An exposed strand edge beside a helix poses a mixed chemical problem: a binder must find hydrogen-bonding partners for the backbone while accommodating both nonpolar and charged side chains. That was the site on our target, a LuxR family transcriptional regulator from Enterobacteriaceae, and the binder was a nanobody. Every complex here was modeled, and every binding outcome was a prediction rather than a measurement.

The target sequence: MKKTTCYVKTEIMEHDLTAHFWICPTLTASECCVFELLVKGYTVTQISERRSRSAKTVSIQKHQIYKKLGIRNDVTFWLDLSLSPYVKIKFEPAPVVS

The starting nanobody: DVQLVESGGGLVQPGGSLRLSCAASGFTISSYMMGWFRQAPGKEREFIGSITKSGLIFFYAVSEKGRFTISRDNSKNTLYLQMNSLRPEDTAVYYCAASESTPSDRDAAYWGQGTLVTVSS

Folding the sequences together gives this model.
């Protein structure tokens, strides 16, 4: 299987923004799905329940994501993500609801 | 009966654009991860990209270099593939597929019949 890029689109309702993440093909498909939940602020336990995977599996995936994207820990998550050469981030106004 | 029908294929010049549609009947695409594949003569079927049930996560083969955009319209029960900057090597039969699995799983529950795209000057 050739490598795939991952694009994550999510809304940040508290700020009326849409966030876009373009991730270089360093993450697996499963890791991209976990990443989407991490940026939403879900804990390992919450991700484990949502994805029907063990907490151990999710913790390993989170560790791999952090290593691959250059994220040191949960506290520095957003700073390190914003500085990562493997992720492009864009924010734009959320679409008007009609 | 469950059916996926692709349309919008045809002959296009290099550098041109096409928009493919995949209309579903007999089931709702809202419960499925939807994907696009293609098969050129003499080659194996190749993954192009997919979009999750939520429409928020997209996966694209690196070879596409941002030229293709997948979208879904659950109200019309239809999946789309916008193809830009087309090249002769994009010539293939394009298939849509519905899967209950993660994007890395190639076992689709339903396949379309395909639509031919020819890129030639």

Residues are numbered sequentially along each chain, without an antibody scheme. At the start, the binder's CDR2 and adjoining framework ran along the target's strand, with L56, F58, Y60 and V62 making backbone hydrogen bonds to target K9, Y7, T5 and K3, respectively. In between, binder I57 and F59 reached the helix. Each trial altered the best design so far, which I'll call the parent.

The first trial made two replacements in CDR3, P103->D and A108->F. The proline only grazed target A29, and the alanine had no lasting contact with the target. The variant was predicted to bind far better and became the parent, carrying both replacements forward. D103 hydrogen-bonded to target S30 and formed salt bridges with R51 and R53, while F108 found no steady partner. A carboxylate meeting arginines seemed the likelier source of the gain, though this trial could not separate the two replacements.

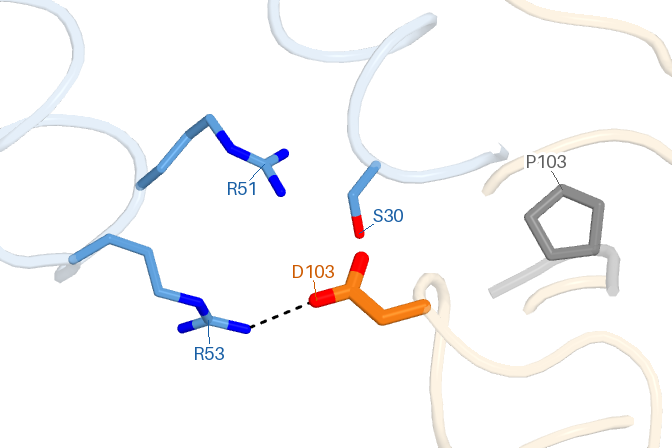
P103->D near target S30, R51 and R53, with the old binder laid onto the new pose, the old side chain gray, the new one orange and target residues blue. Dashes in these pictures mark polar contacts in a single prediction; the description keeps to bonds found in a majority of the models.

Trial 2 combined F59->N in CDR2 with D103->W. The phenylalanine had rested against target C6, A29 and C32, and the aspartate had held S30, R51 and R53. This pair scored far below the parent. No reliable pose emerged, so I can only infer that losing nonpolar packing, losing the charge, or both, undermined the interface.

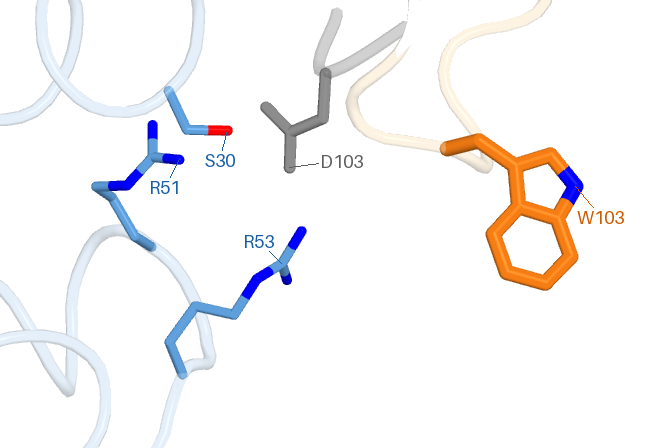
D103->W, overlaid on the parent's pose, near target S30, R51 and R53.

In trial 3, L56->G came with F59->S. The leucine had lain against target K9 while bonding to its backbone, and the phenylalanine had covered C6, A29 and C32. Predicted binding was much worse, and the nanobody could not be placed with confidence. Both replacements removed nonpolar surface, and glycine may also have loosened the paired backbone.

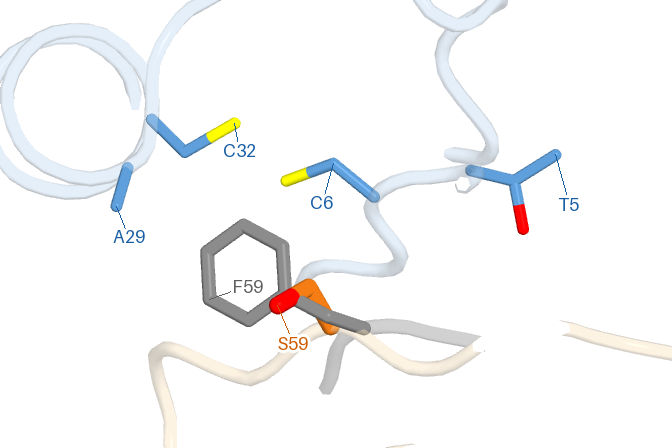
F59->S, overlaid on the parent's pose, with target T5, C6, A29 and C32.

Trial 4 changed two CDR2 neighbors, through L56->D and I57->M. While the leucine had touched target K9, the isoleucine had nestled between V8 on the strand and C32, C33 and E36 on the helix. The result fell far below the parent, with its pose uncertain. An acid near target E36 could have been responsible, as could a flexible methionine in place of a compact, branched side chain.

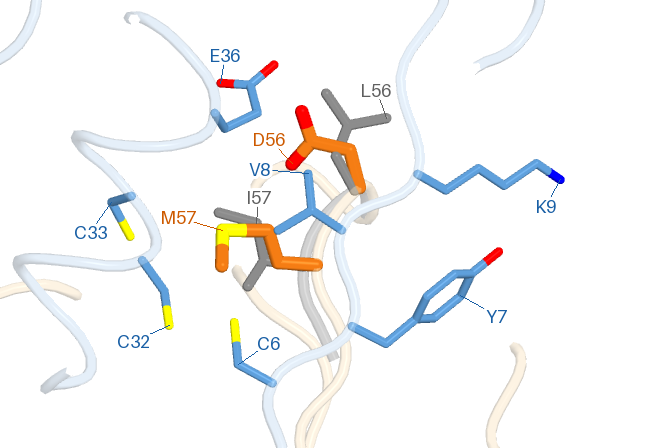
L56->D and I57->M, overlaid on the parent's pose, with target V8, K9, C32, C33 and E36.

Trial 5 made a single replacement, F59->W, at the ring that met target C6, A29 and C32. The variant was predicted to bind far worse. Yet tryptophan kept those partners and added C33, so the contacts alone did not explain the loss. Perhaps the larger ring fitted only at some cost to the strand pairing around it.

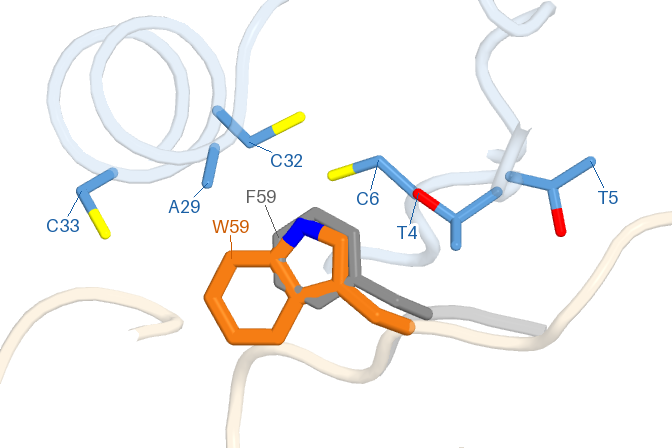
F59->W among target C6, A29, C32 and C33.

Next, trial 6 tried I57->L, exchanging the side chain against target V8, C32, C33 and E36 for its isomer. It scored far below the parent, and the model gave no dependable pose. Since the two residues are similarly hydrophobic, shape was the probable issue. Isoleucine branches right beside the backbone, which favors an extended strand and puts its bulk in a different place.

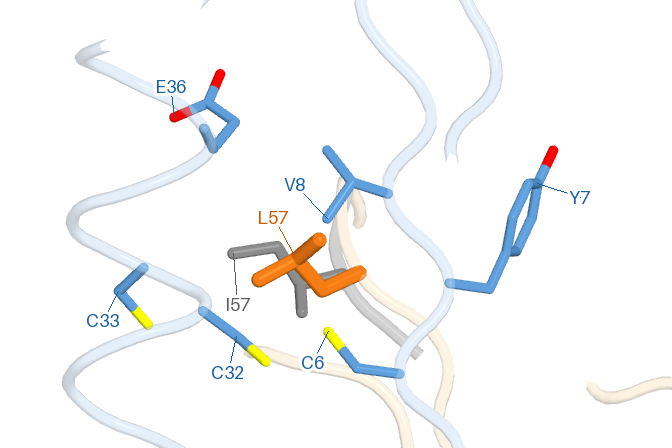
I57->L, overlaid on the parent's pose, with target V8, C32, C33 and E36.

Trial 7 took L56->D by itself, replacing the leucine that leaned on target K9. This design was predicted to bind worse. The backbone hydrogen bond to K9 survived, but the packing disappeared and the new carboxylate sat close to target E36. Repulsion between the acids plausibly added to the cost.

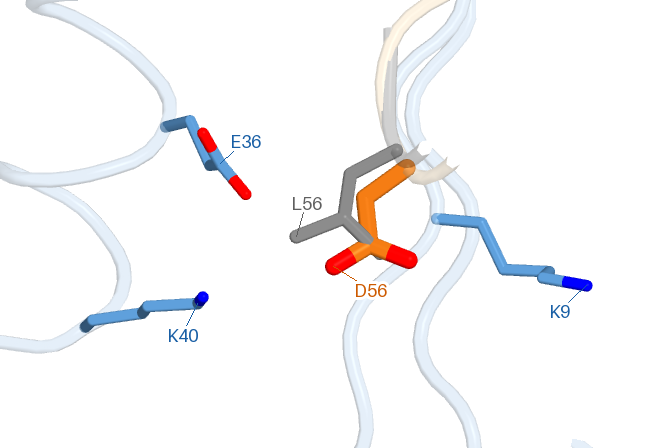
L56->D beside target K9, E36 and K40.

Back in CDR3, trial 8 made D103->L, at the aspartate that engaged target S30, R51 and R53. The variant came in below the parent. Leucine found some packing against target C33, which apparently did not repay the lost hydrogen bond and salt bridges. Because binder F108 was still present, this comparison showed that the aspartate mattered to the prediction in its own right.

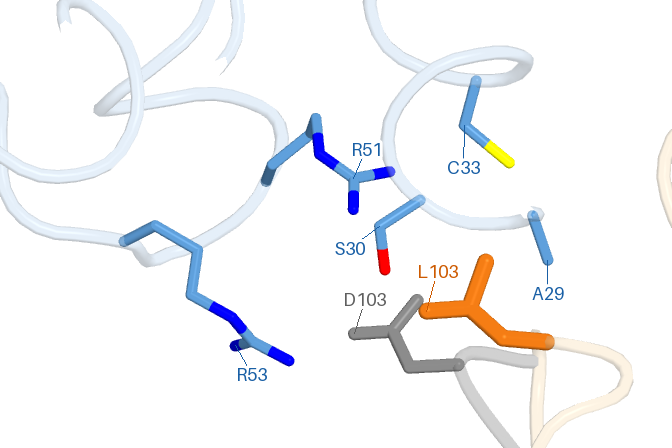
D103->L with target S30, C33, R51 and R53.

Trial 9 introduced I57->P, where isoleucine had spanned target V8 and the helix residues C32, C33 and E36. Binding was predicted to be much worse, and no trustworthy arrangement was found. Proline has less reach and constrains the backbone, so it probably disturbed both the packing and the adjacent strand pairing.

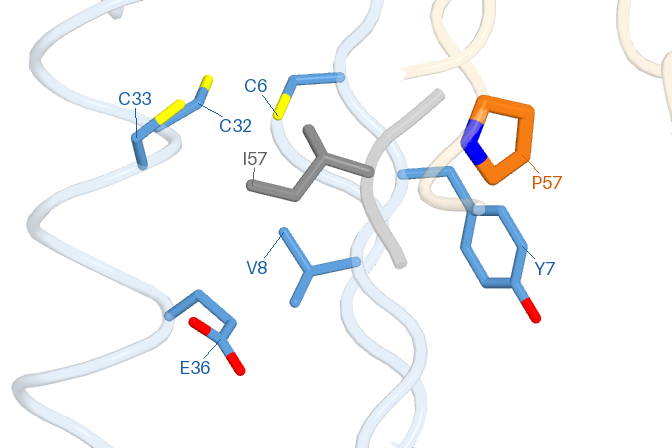
I57->P, overlaid on the parent's pose, with target V8, C32, C33 and E36.

For trial 10, the replacements were L56->F and F58->N. The old residues had lain against target K9 and Y7, respectively, each also bonding to its partner's backbone. Together the replacements scored far below the parent and left the pose unresolved. Losing the aromatic contact with Y7 was a reasonable suspect, but neither replacement was tested alone.

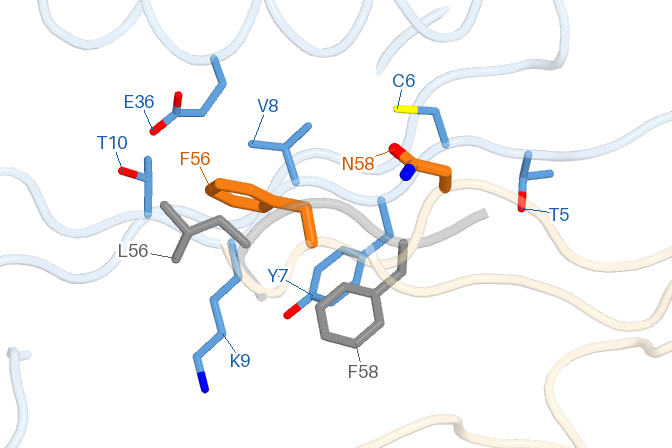
L56->F and F58->N, overlaid on the parent's pose, with target Y7, K9 and E36.

Trial 11 isolated F59->S, at the phenylalanine facing target C6, A29 and C32. The nanobody was predicted to bind far worse, and it had no well-defined placement. A small polar serine presumably left that nonpolar patch unfilled. This replacement was therefore enough for a large loss without the glycine that accompanied it in trial 3.

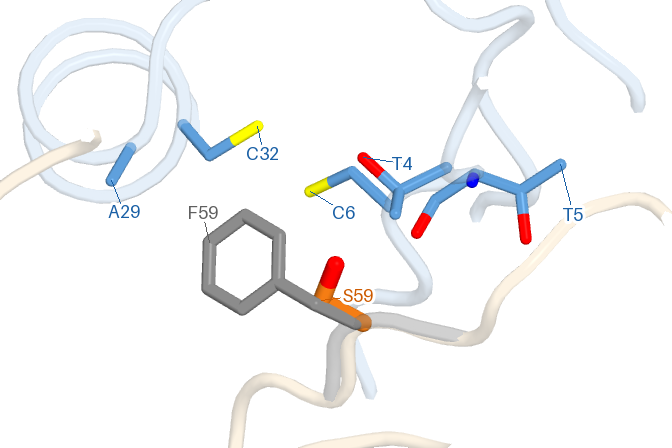
F59->S alone, overlaid on the parent's pose, with target C6, A29 and C32.

With D103->K, trial 12 reversed the charge of the residue that met target S30, R51 and R53. It scored below the parent. Lysine merely brushed R53 and kept none of the aspartate's polar bonds, as one might expect of a positive side chain near arginines.

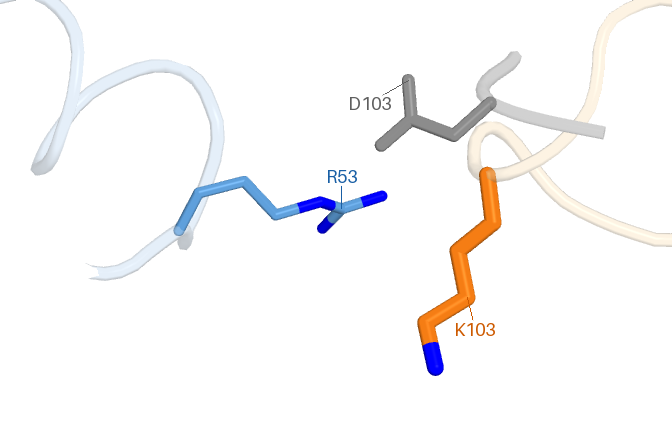
D103->K near target R53, with the old binder laid onto the new pose.

Trial 13 put a ring at the same position, D103->F, again replacing the partner of target S30, R51 and R53. The prediction was for far worse binding. Phenylalanine settled against target A29 and C33, and, as with leucine, nonpolar packing seemed a poor substitute for the salt bridges. The contacts did not reveal why this loss was larger.

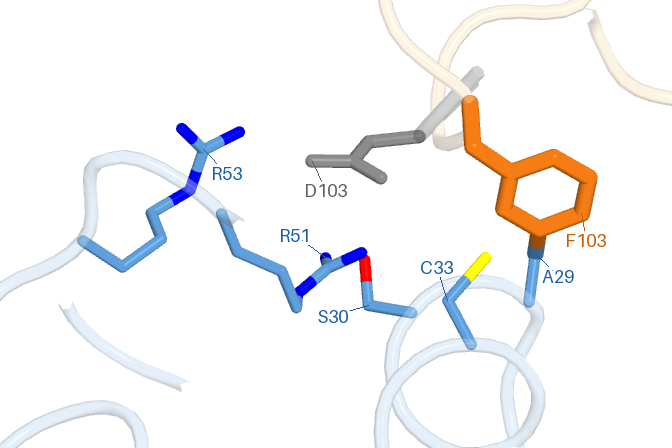
D103->F with target A29, S30, C33, R51 and R53.

Trial 14 paired L56->E with F59->M, changing the leucine on target K9 and the ring on C6, A29 and C32. The variant landed far below the parent, and its pose shifted. Glutamate kept the backbone bond to K9 and reached target K40 for a salt bridge, but also lay near the like-charged E36. Methionine only skimmed target T5, C6 and A29. Either repulsion or thinner packing could have outweighed the new bridge.

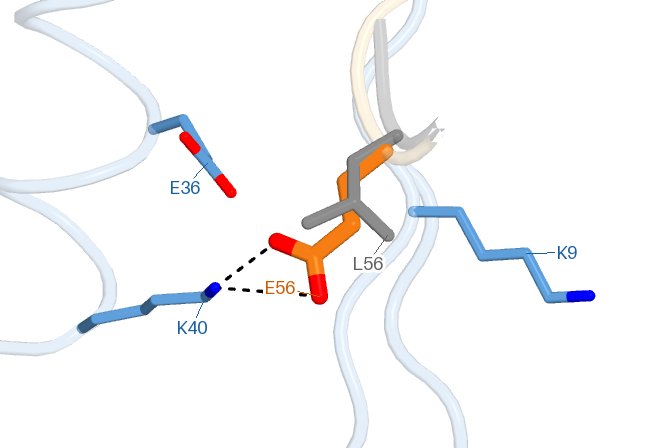
L56->E beside target K9, E36 and K40.

In trial 15, F59->Y added a hydroxyl to the ring that contacted target C6, A29 and C32. This variant was predicted to bind much worse, and its position on the target remained uncertain. The hydroxyl may have lacked room or a hydrogen-bonding partner. Alongside serine and tryptophan, it suggested a site closely matched to phenylalanine in size and polarity.

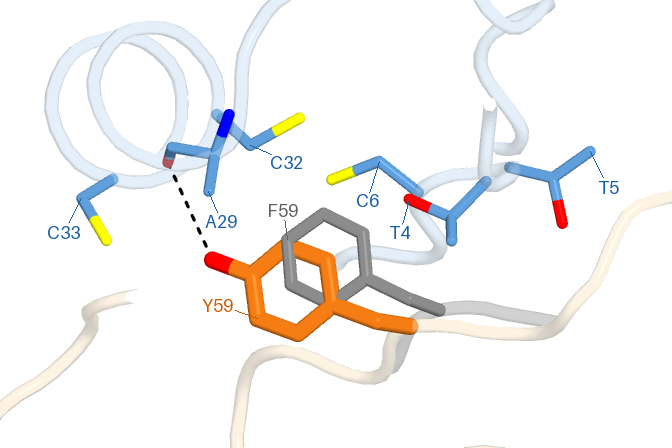
F59->Y among target C6, A29, C32 and C33.

Trial 16 made L56->T, at the leucine that rested on target K9 and paired with its backbone. It scored above the parent and took its place. Threonine preserved the backbone bond and added a hydrogen bond to target E36. Elsewhere, binder D103 gained packing against target S30, and binder R106 against target M1. A neutral hydroxyl likely suited E36 where the acids had not, and threonine's preference for strands may have helped.

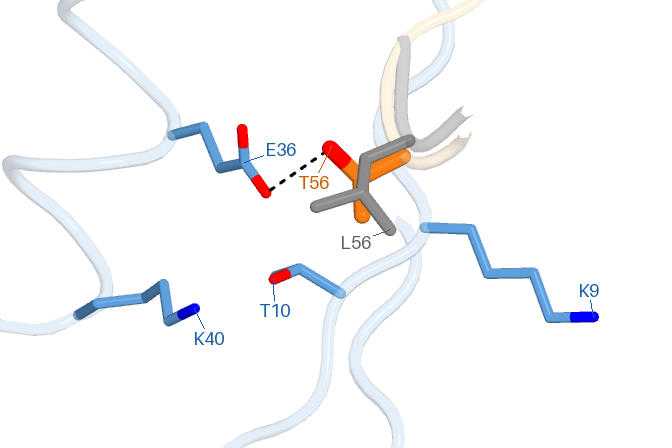
L56->T beside target K9, T10, E36 and K40.

That design was the best overall. It carried L56->T, P103->D and A108->F, and it was predicted to bind far better than the start, with a confidently modeled interface.

Its sequence: DVQLVESGGGLVQPGGSLRLSCAASGFTISSYMMGWFRQAPGKEREFIGSITKSGTIFFYAVSEKGRFTISRDNSKNTLYLQMNSLRPEDTAVYYCAASESTDSDRDFAYWGQGTLVTVSS

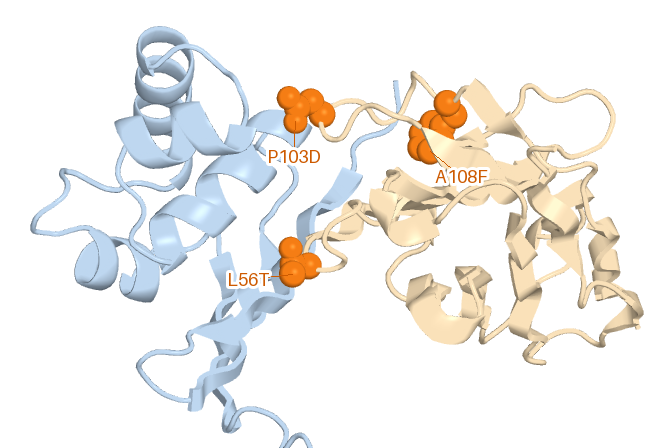
The whole final complex, with the target pale blue, the binder pale orange and side chains that differ from the start as orange spheres.

So what did this target want from a binder? The predictions favored an extended backbone paired with its strand through binder positions 56, 58, 60 and 62. Along that stretch, they favored isoleucine at 57 and phenylalanine at 59, filling the space between target strand and helix, and a small neutral hydrogen-bond donor, threonine, at 56 beside target E36. In CDR3, they favored aspartate at 103, facing target S30, R51 and R53.

The final model also placed binder F58 against target Y7, binder F47 and V62 against target T4, and binder E46 in a salt bridge with target K2. None of these was varied alone, and neither was binder F108, which had no steady contact.

The predictions argued against an acid at 56, and against a hydrophobic or positive side chain at 103. Above all, they argued against assuming that a similar residue would do at 57 or 59, where even leucine for isoleucine and tyrosine for phenylalanine brought large losses in predicted binding.